Side-chain preferences of a nanobody against a TetR-like protein

A glutamate projects from a helix of the target, a TetR-like C-terminal domain-containing protein from Paraburkholderia, and meets two aromatic side chains of the starting nanobody. All complexes described here are computed models, and the binding outcomes drawn from them are predictions, not measurements.

Target: MGKATIYRWWDSKALVVIDAFMEHHVVKTPMPRNLPPGKAIASHLVSLIHEYAGWSGRIVAQIIAEGQSDPVVLREFRERFHYGRRALVREMLDEWRVAERILAPANVETLAELLYAPVYMRLLSGSGPLDDRFAQEHINYIYTLLGIEPPDIAELNVVKRSFPVEKTAATR

Starting binder: QVQLQESGGGLVQPGGSLRLSCAASGSISSLKANGWYRQPPGKQREWVATIRNDGITGYADSVKGRFAISRDNAKNTVYLQMNDLKPEDTAVYYCNALLKNGVSWGQGTQVTVSS

Predicted complex (target, then binder):
């Protein structure tokens, strides 16, 4: 059994994991339409942090880790999951820059990275918890740099935290 | 607090033009911004254009150069002029109003671009 056969088996397993994740993930991080763009982005960030604090974050971290040595896994993750989520965020950031005159006229991709990369850094490196304290501190720093008053995340409508302390393999 | 009603939608041939109107129940001069969005068949609602109360505008890449947003404060109305329409512009178009702590949405008007 050669390396090509092992990679095919691994590719199939990764696709199954990505498909199952997509089926469960679709509704967990909504973009609220009843909030102004800046608060909508903050609400989305908090929802993502909550989602990644639990089971979904472990799956995402594992897929990204396997993608470091298997480019097929990384490509399928980008194409099936990450690319669609990034397009939604990009559109919201374009709207936000016009609607609320934020101080970041820079490339929208750079703004998206500033907002979201610290979440992935903590997820992948374990450098600190993904909790409300982190979320509020991060939003405080970035929004202040953008010239926008940071919202209090306790006042936002956010999706419930993804898992209780006794986490399970299945969500529902 | 602010109620919005879109009008001006309809059926138009490719290359044609339409002007959408969004009438507000209250003064729009005090709002932060007004916008137009659209929901193509089977897709999520997407941003089209925004006009701020200071007159600055912004557009989605797919409509730049073809669409123009404007507002008439005396008439409490926001407009979307749509030129050089394409089949992919087919959607329900919604206007909104950005309030201090919330967003008001209109009911939508159908635009269909078909030969």
């Amino acid at each position: 059994m050669g390396k090509a056969t092992i990679y095919r088996w691994w590719d199939s397993k990764a696709l199954v994991v990505i498909d199952a994740f997509m089926e469960h993930h679709v509704v967990k991080t909504p973009m609220p339409r009843n909030l102004p763009p800046g608060k909508a982005i903050a609400s989305h960030l908090v929802s993502l942090i909550h989602e990644y604090a639990g089971w979904s974050g472990r799956i995402v971290a594992q897929i990204i880790a396997e993608g470091q040595s298997d480019p097929v896994v990384l490509r399928e993750f980008r194409e099936r999951f990450h690319y669609g989520r990034r397009a939604l965020v990009r559109e919201m950031l374009d709207e936000w820059r016009v609607a609320e005159r934020i101080l970041a006229p820079a490339n929208v991709e750079t703004l998206a990275e500033l907002l979201y990369a610290p979440v992935y850094m903590r997820l992948l490196s374990g450098s600190g918890p993904l909790d409300d304290r982190f979320a509020q501190e991060h939003i405080n720093y970035i929004y202040t740099l953008l010239g926008i008053e940071p919202p209090d995340i306790a006042e936002l409508n956010v999706v419930k935290r993804s898992f209780p302390v006794e986490k399970t393999a299945a969500t529902r | 607090q602010v109620q919005l009603q879109e009008s001006g939608g309809g059926l138009v041939q490719p290359g044609g033009s339409l002007r959408l109107s969004c009438a507000a129940s209250g003064s729009i001069s005090s709002l932060k911004a007004n916008g137009w969005y659209r929901q193509p068949p089977g897709k999520q609602r997407e941003w089209v254009a925004t006009i701020r109360n200071d007159g600055i505008t912004g557009y989605a890449d797919s409509v730049k150069g073809r669409f123009a947003i404007s507002r008439d404060n005396a008439k409490n109305t926001v407009y979307l002029q749509m030129n050089d329409l394409k089949p992919e512009d087919t959607a329900v178009y919604y206007c909104n109003a950005l309030l201090k702590n919330g967003v008001s949405w209109g009911q939508g008007t159908q635009v269909t671009v078909s030969s």

Numbering runs sequentially along each chain, without an antibody scheme. The glutamate is target E95, contacted by binder framework residues Y37 and W47. The binder's CDR2 loop faces target V98, A99 and R101, while CDR3 lies along target N34 to K39. All changes are in the binder.

(1) Following T50E and V103I, the complex shows severely impaired predicted binding. Binder T50 rests against target V98 and A99, and binder V103 against target N34 and L35, but the variant cannot be placed reliably. A carboxylate beside nonpolar side chains may be costly, although the larger isoleucine could also contribute.

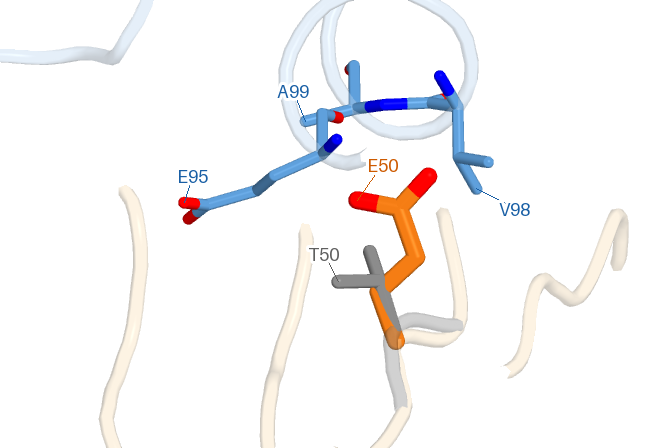
T50E overlaid on the earlier pose near target E95, V98 and A99, with the old side chain gray, the new one orange and target residues blue. Dashes in these pictures mark polar contacts in a single prediction; the text counts only contacts that most of the models share.

(2) Once K32R, R52F, D54E and L99V are introduced, the binder is predicted to hold the target far more loosely. No dependable arrangement emerges. Binder R52 and D54 both meet target R101 beforehand, the aspartate through a salt bridge. Glutamate keeps that charge, so its extra length or the accompanying changes may be responsible.

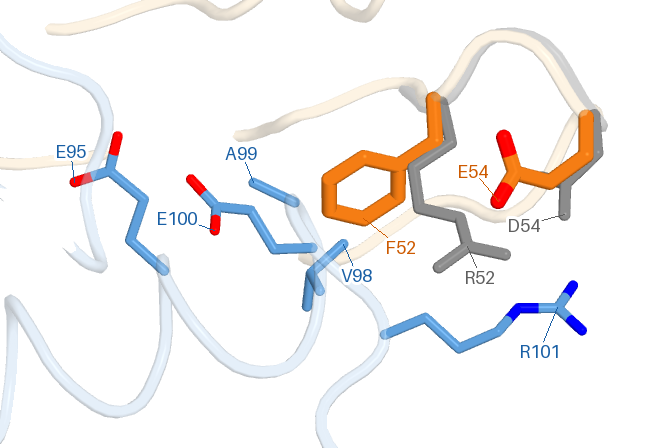
R52F and D54E overlaid on the earlier pose near target V98, A99 and R101.

(3) K32N with D54Q seems to diminish predicted affinity sharply. Binder K32 only grazes target E100, whereas D54 pairs with target R101. Neutralizing that pair's acid is a plausible cause, though the new complex is too uncertain to confirm it.

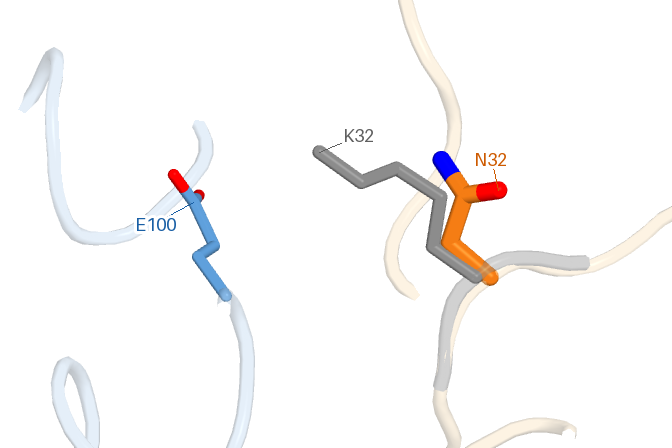
K32N overlaid on the earlier pose beside target E100.

(4) For R52H, D54S, G58T and N101Q, the prediction is a binder likely much looser than the best design so far. Its position is unresolved. Serine cannot sustain the salt bridge to target R101, and the longer glutamine may disturb the hydrogen bond from binder N101 to target K39.

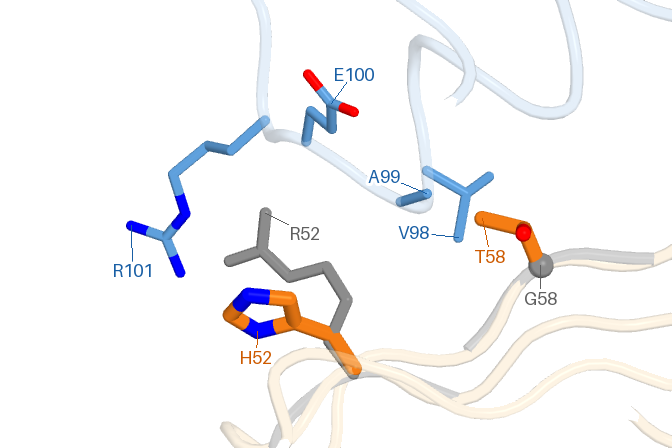
R52H and G58T overlaid on the earlier pose near target V98 to R101.

(5) If K32Y is made alone, the best design so far is expected to remain much the better binder. The lysine, in CDR1, scarcely reaches target E100, yet the variant has no trustworthy placement. So slight a contact does not explain the loss.

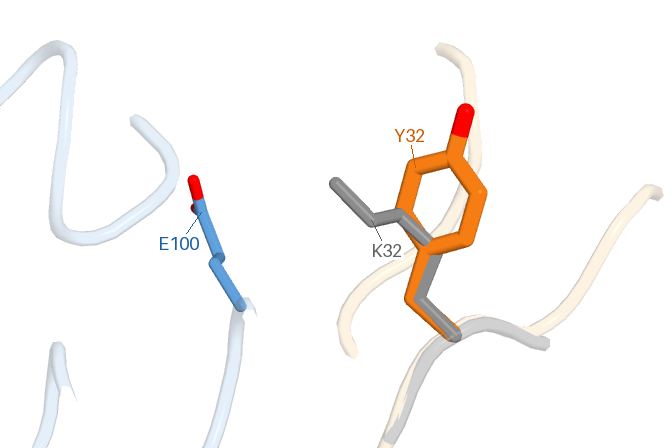
K32Y overlaid on the earlier pose beside target E100.

(6) Following D54N and T57P, modelled binding is greatly impaired, and the starting design still stands. No clear binding mode appears. Asparagine resembles aspartate but lacks the charge that attracts target R101. Proline, replacing a threonine that only brushes target V98, may also distort the CDR2 backbone.

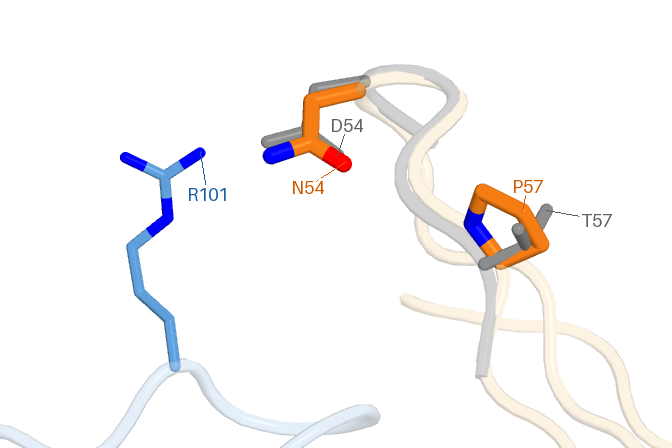
D54N and T57P overlaid on the earlier pose, with target R101.

(7) Once I56V and L98Y are introduced, the binder is predicted to hold the target more tightly. In CDR3, tyrosine preserves leucine's packing against target P36 and P37, reaches A99 and hydrogen-bonds to E95. A ring tipped with a hydroxyl plausibly suits prolines beside an acid. Binder position 56 remains peripheral, though its share is not isolated. Both changes are carried forward.

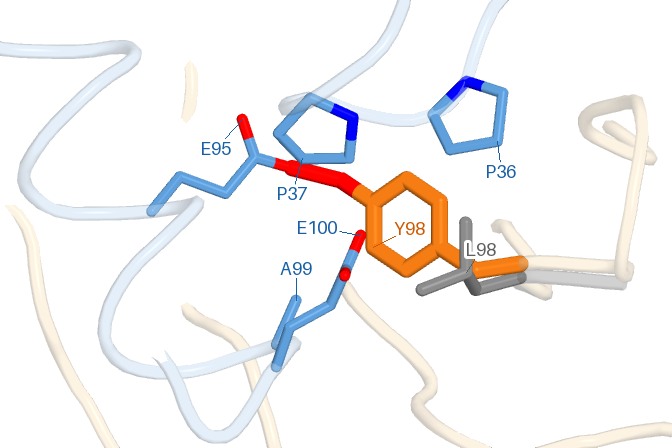
L98Y among target P36, P37, E95 and A99.

(8) G102S seems to enhance predicted affinity and is retained. Like glycine, serine only skims target N34 and P36, but neighbouring binder V103 gains a backbone-to-backbone hydrogen bond with target N34. The benefit may be indirect, with the less flexible serine steadying CDR3.

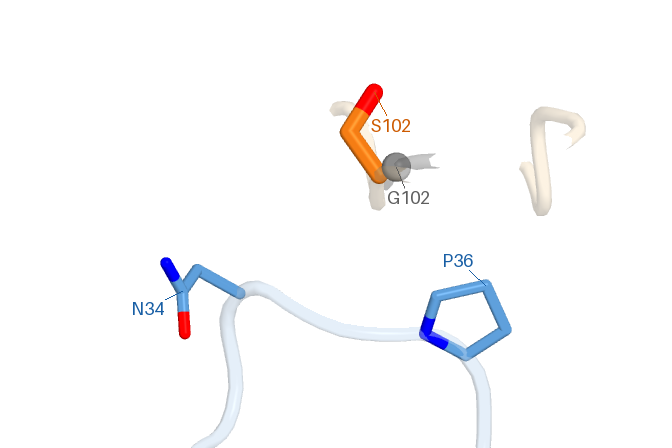
G102S beside target N34 and P36.

(9) For T50M, R52Y, K100W and S102L, the computed outcome is a binder likely far looser than the best design so far. No credible complex results. By now binder R52 hydrogen-bonds to the backbone of target V98 and E100, which tyrosine may be unable to reproduce. Added bulk at the other positions could also interfere.

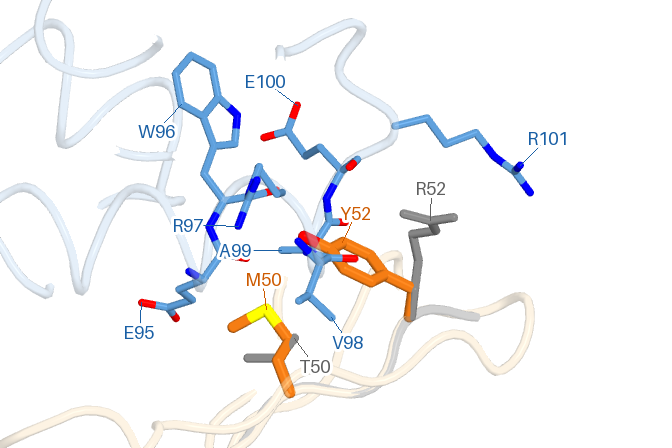
R52Y and T50M overlaid on the earlier pose near target E95 to R101.

(10) If A33G, R52Y, V56P and V103L are made, the best design so far is expected to bind much better than the variant. The new contacts are uncertain. Glycine removes the methyl group resting on target A99, and the arginine that bonds to the target backbone is again replaced, but no single cause can be separated.

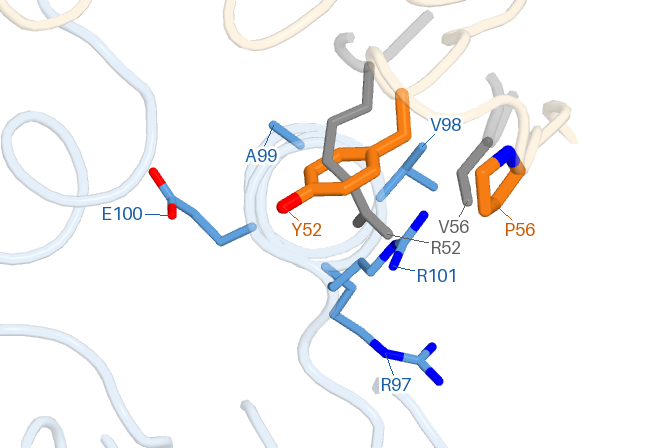
R52Y and V56P near target R97 to R101.

(11) Following Y98R, the complex shows heavily impaired predicted binding. Tyrosine lies against target P37, E95 and A99, whereas the arginine variant finds no convincing fit. Although arginine could in principle pair with target E95, charge apparently cannot substitute for the ring's shape and packing.

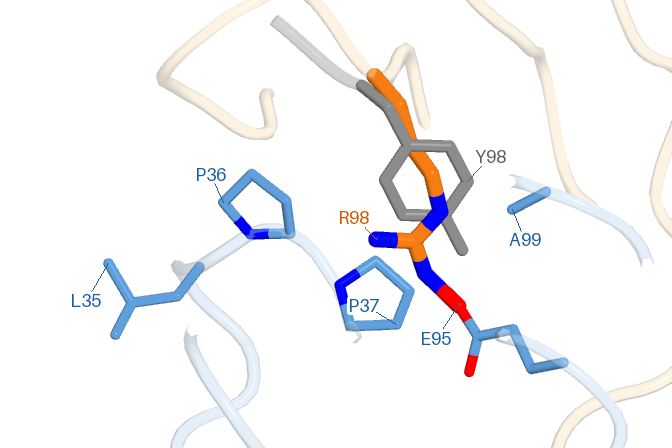
Y98R among target P36, P37, E95 and A99.

(12) Once K32Y is introduced into the present design, the binder is predicted to hold the target about as before, and the change is not kept. Unlike lysine, tyrosine packs against target E100 and hydrogen-bonds to it. Binder R52 loses its hold on that same residue, however, and binder Y98 leaves target A99, perhaps cancelling the gain. The contrast with variant 5 suggests that the effect depends on the surrounding sequence.

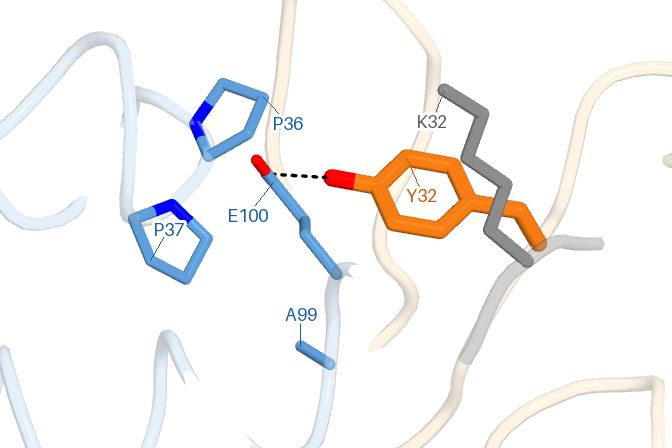
K32Y near target A99 and E100.

(13) The combination of L31I, K32Y, V56N and N101D seems to enhance predicted affinity, and all four are carried forward. Binder D101 turns a hydrogen bond with target K39 into a salt bridge. Binder N56 hydrogen-bonds to the backbone of target V98, as valine's side chain cannot, and binder Y32 engages target A99 and E100. Binder position 31 makes no lasting contact before or after. Better polar pairing may explain the gain, but no change earns sole credit.

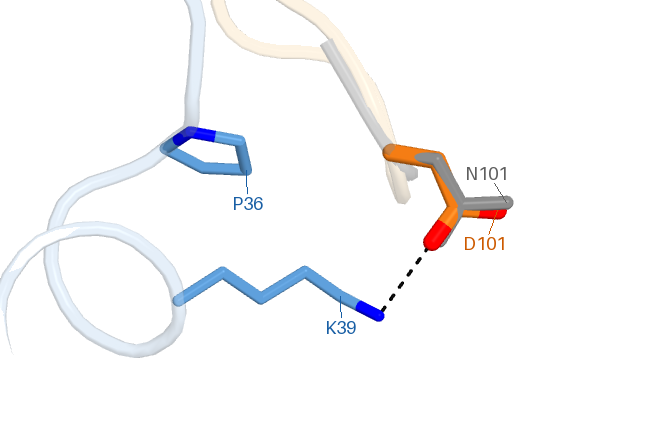
N101D near target P36 and K39.

(14) For G58L and Y98I, the prediction is a binder likely much looser than the best design so far. Leucine reaches target D94, but isoleucine keeps none of tyrosine's steady contacts. The binder shifts, and its R45 and W47 lose hydrogen bonds to target R33 and E91, respectively. Either the missing ring or the new bulk could drive this movement.

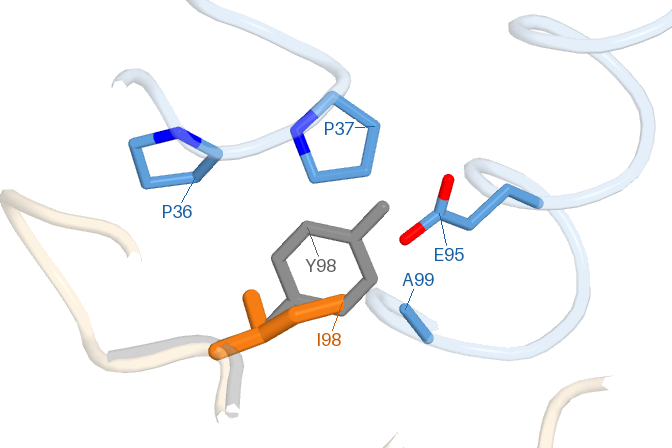
Y98I near target P36, P37, E95 and A99, with the old binder overlaid on the new pose.

(15) If G58E and S102N are made, the best design so far is expected to remain the stronger binder by far. Asparagine stays as marginal as serine, while glutamate meets target V98, and the same framework hydrogen bonds disappear. This recurrence suggests that a large side chain at binder position 58 displaces the adjacent framework.

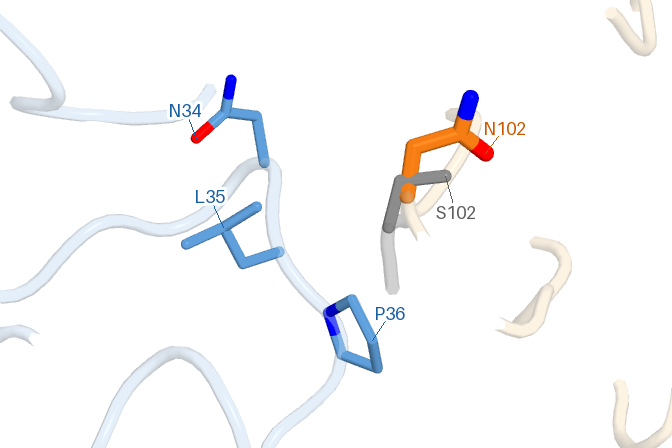
S102N near target N34, L35 and P36, with the old binder overlaid on the new pose.

(16) Following D54Y and N56T, modelled binding is severely impaired. Tyrosine forfeits the salt bridge to target R101, threonine loses the hydrogen bond to the backbone of target V98, and binder T50 no longer bonds to target E95. Weakened polar anchoring of CDR2 is the probable explanation.

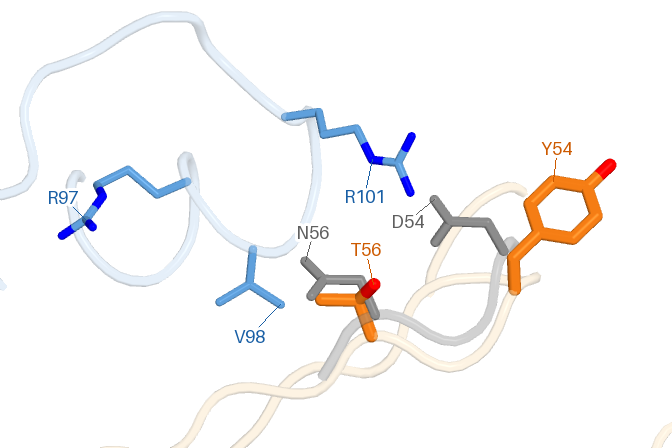
N56T and D54Y near target R97, V98 and R101.

The best design overall is variant 13, predicted to bind far better than the starting nanobody and modelled with a confident interface. Relative to the start, it carries L31I, K32Y, I56N, L98Y, N101D and G102S.

Final binder: QVQLQESGGGLVQPGGSLRLSCAASGSISSIYANGWYRQPPGKQREWVATIRNDGNTGYADSVKGRFAISRDNAKNTVYLQMNDLKPEDTAVYYCNAYLKDSVSWGQGTQVTVSS

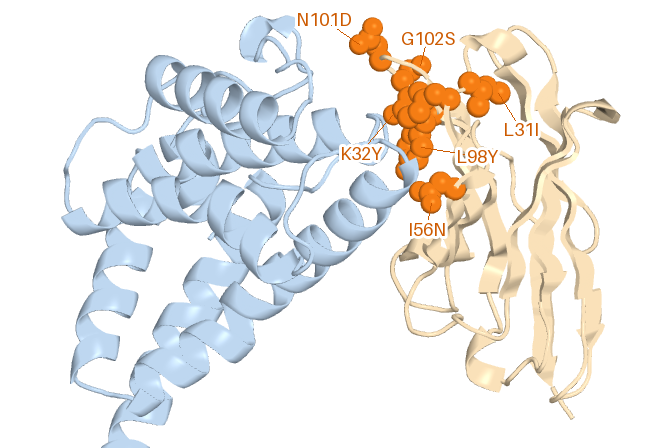
The whole final complex, with the target pale blue, the binder pale orange and side chains that differ from the start as orange spheres.

The predictions favor a binder that surrounds target E95 with aromatic and hydroxyl-bearing side chains, here Y37, W47, T50 and Y98, with the last also covering target P36 and P37. They favor acids at binder positions 54 and 101, facing target R101 and K39 respectively, and hydrogen-bond donors at binder positions 52 and 56 for the backbone of target V98. Along the target loop from R33 to P36, binder R45 and W105 supply hydrogen bonds and V103 supplies nonpolar packing. Serine is preferred to glycine at binder position 102, while the value of tyrosine at 32 depends on context.

The predictions disfavor replacing binder Y98 with arginine or, less certainly, isoleucine. Every variant that alters binder T50, R52, D54 or V103, or enlarges G58, also fares far worse, although those changes always come with others and their individual costs remain inferences.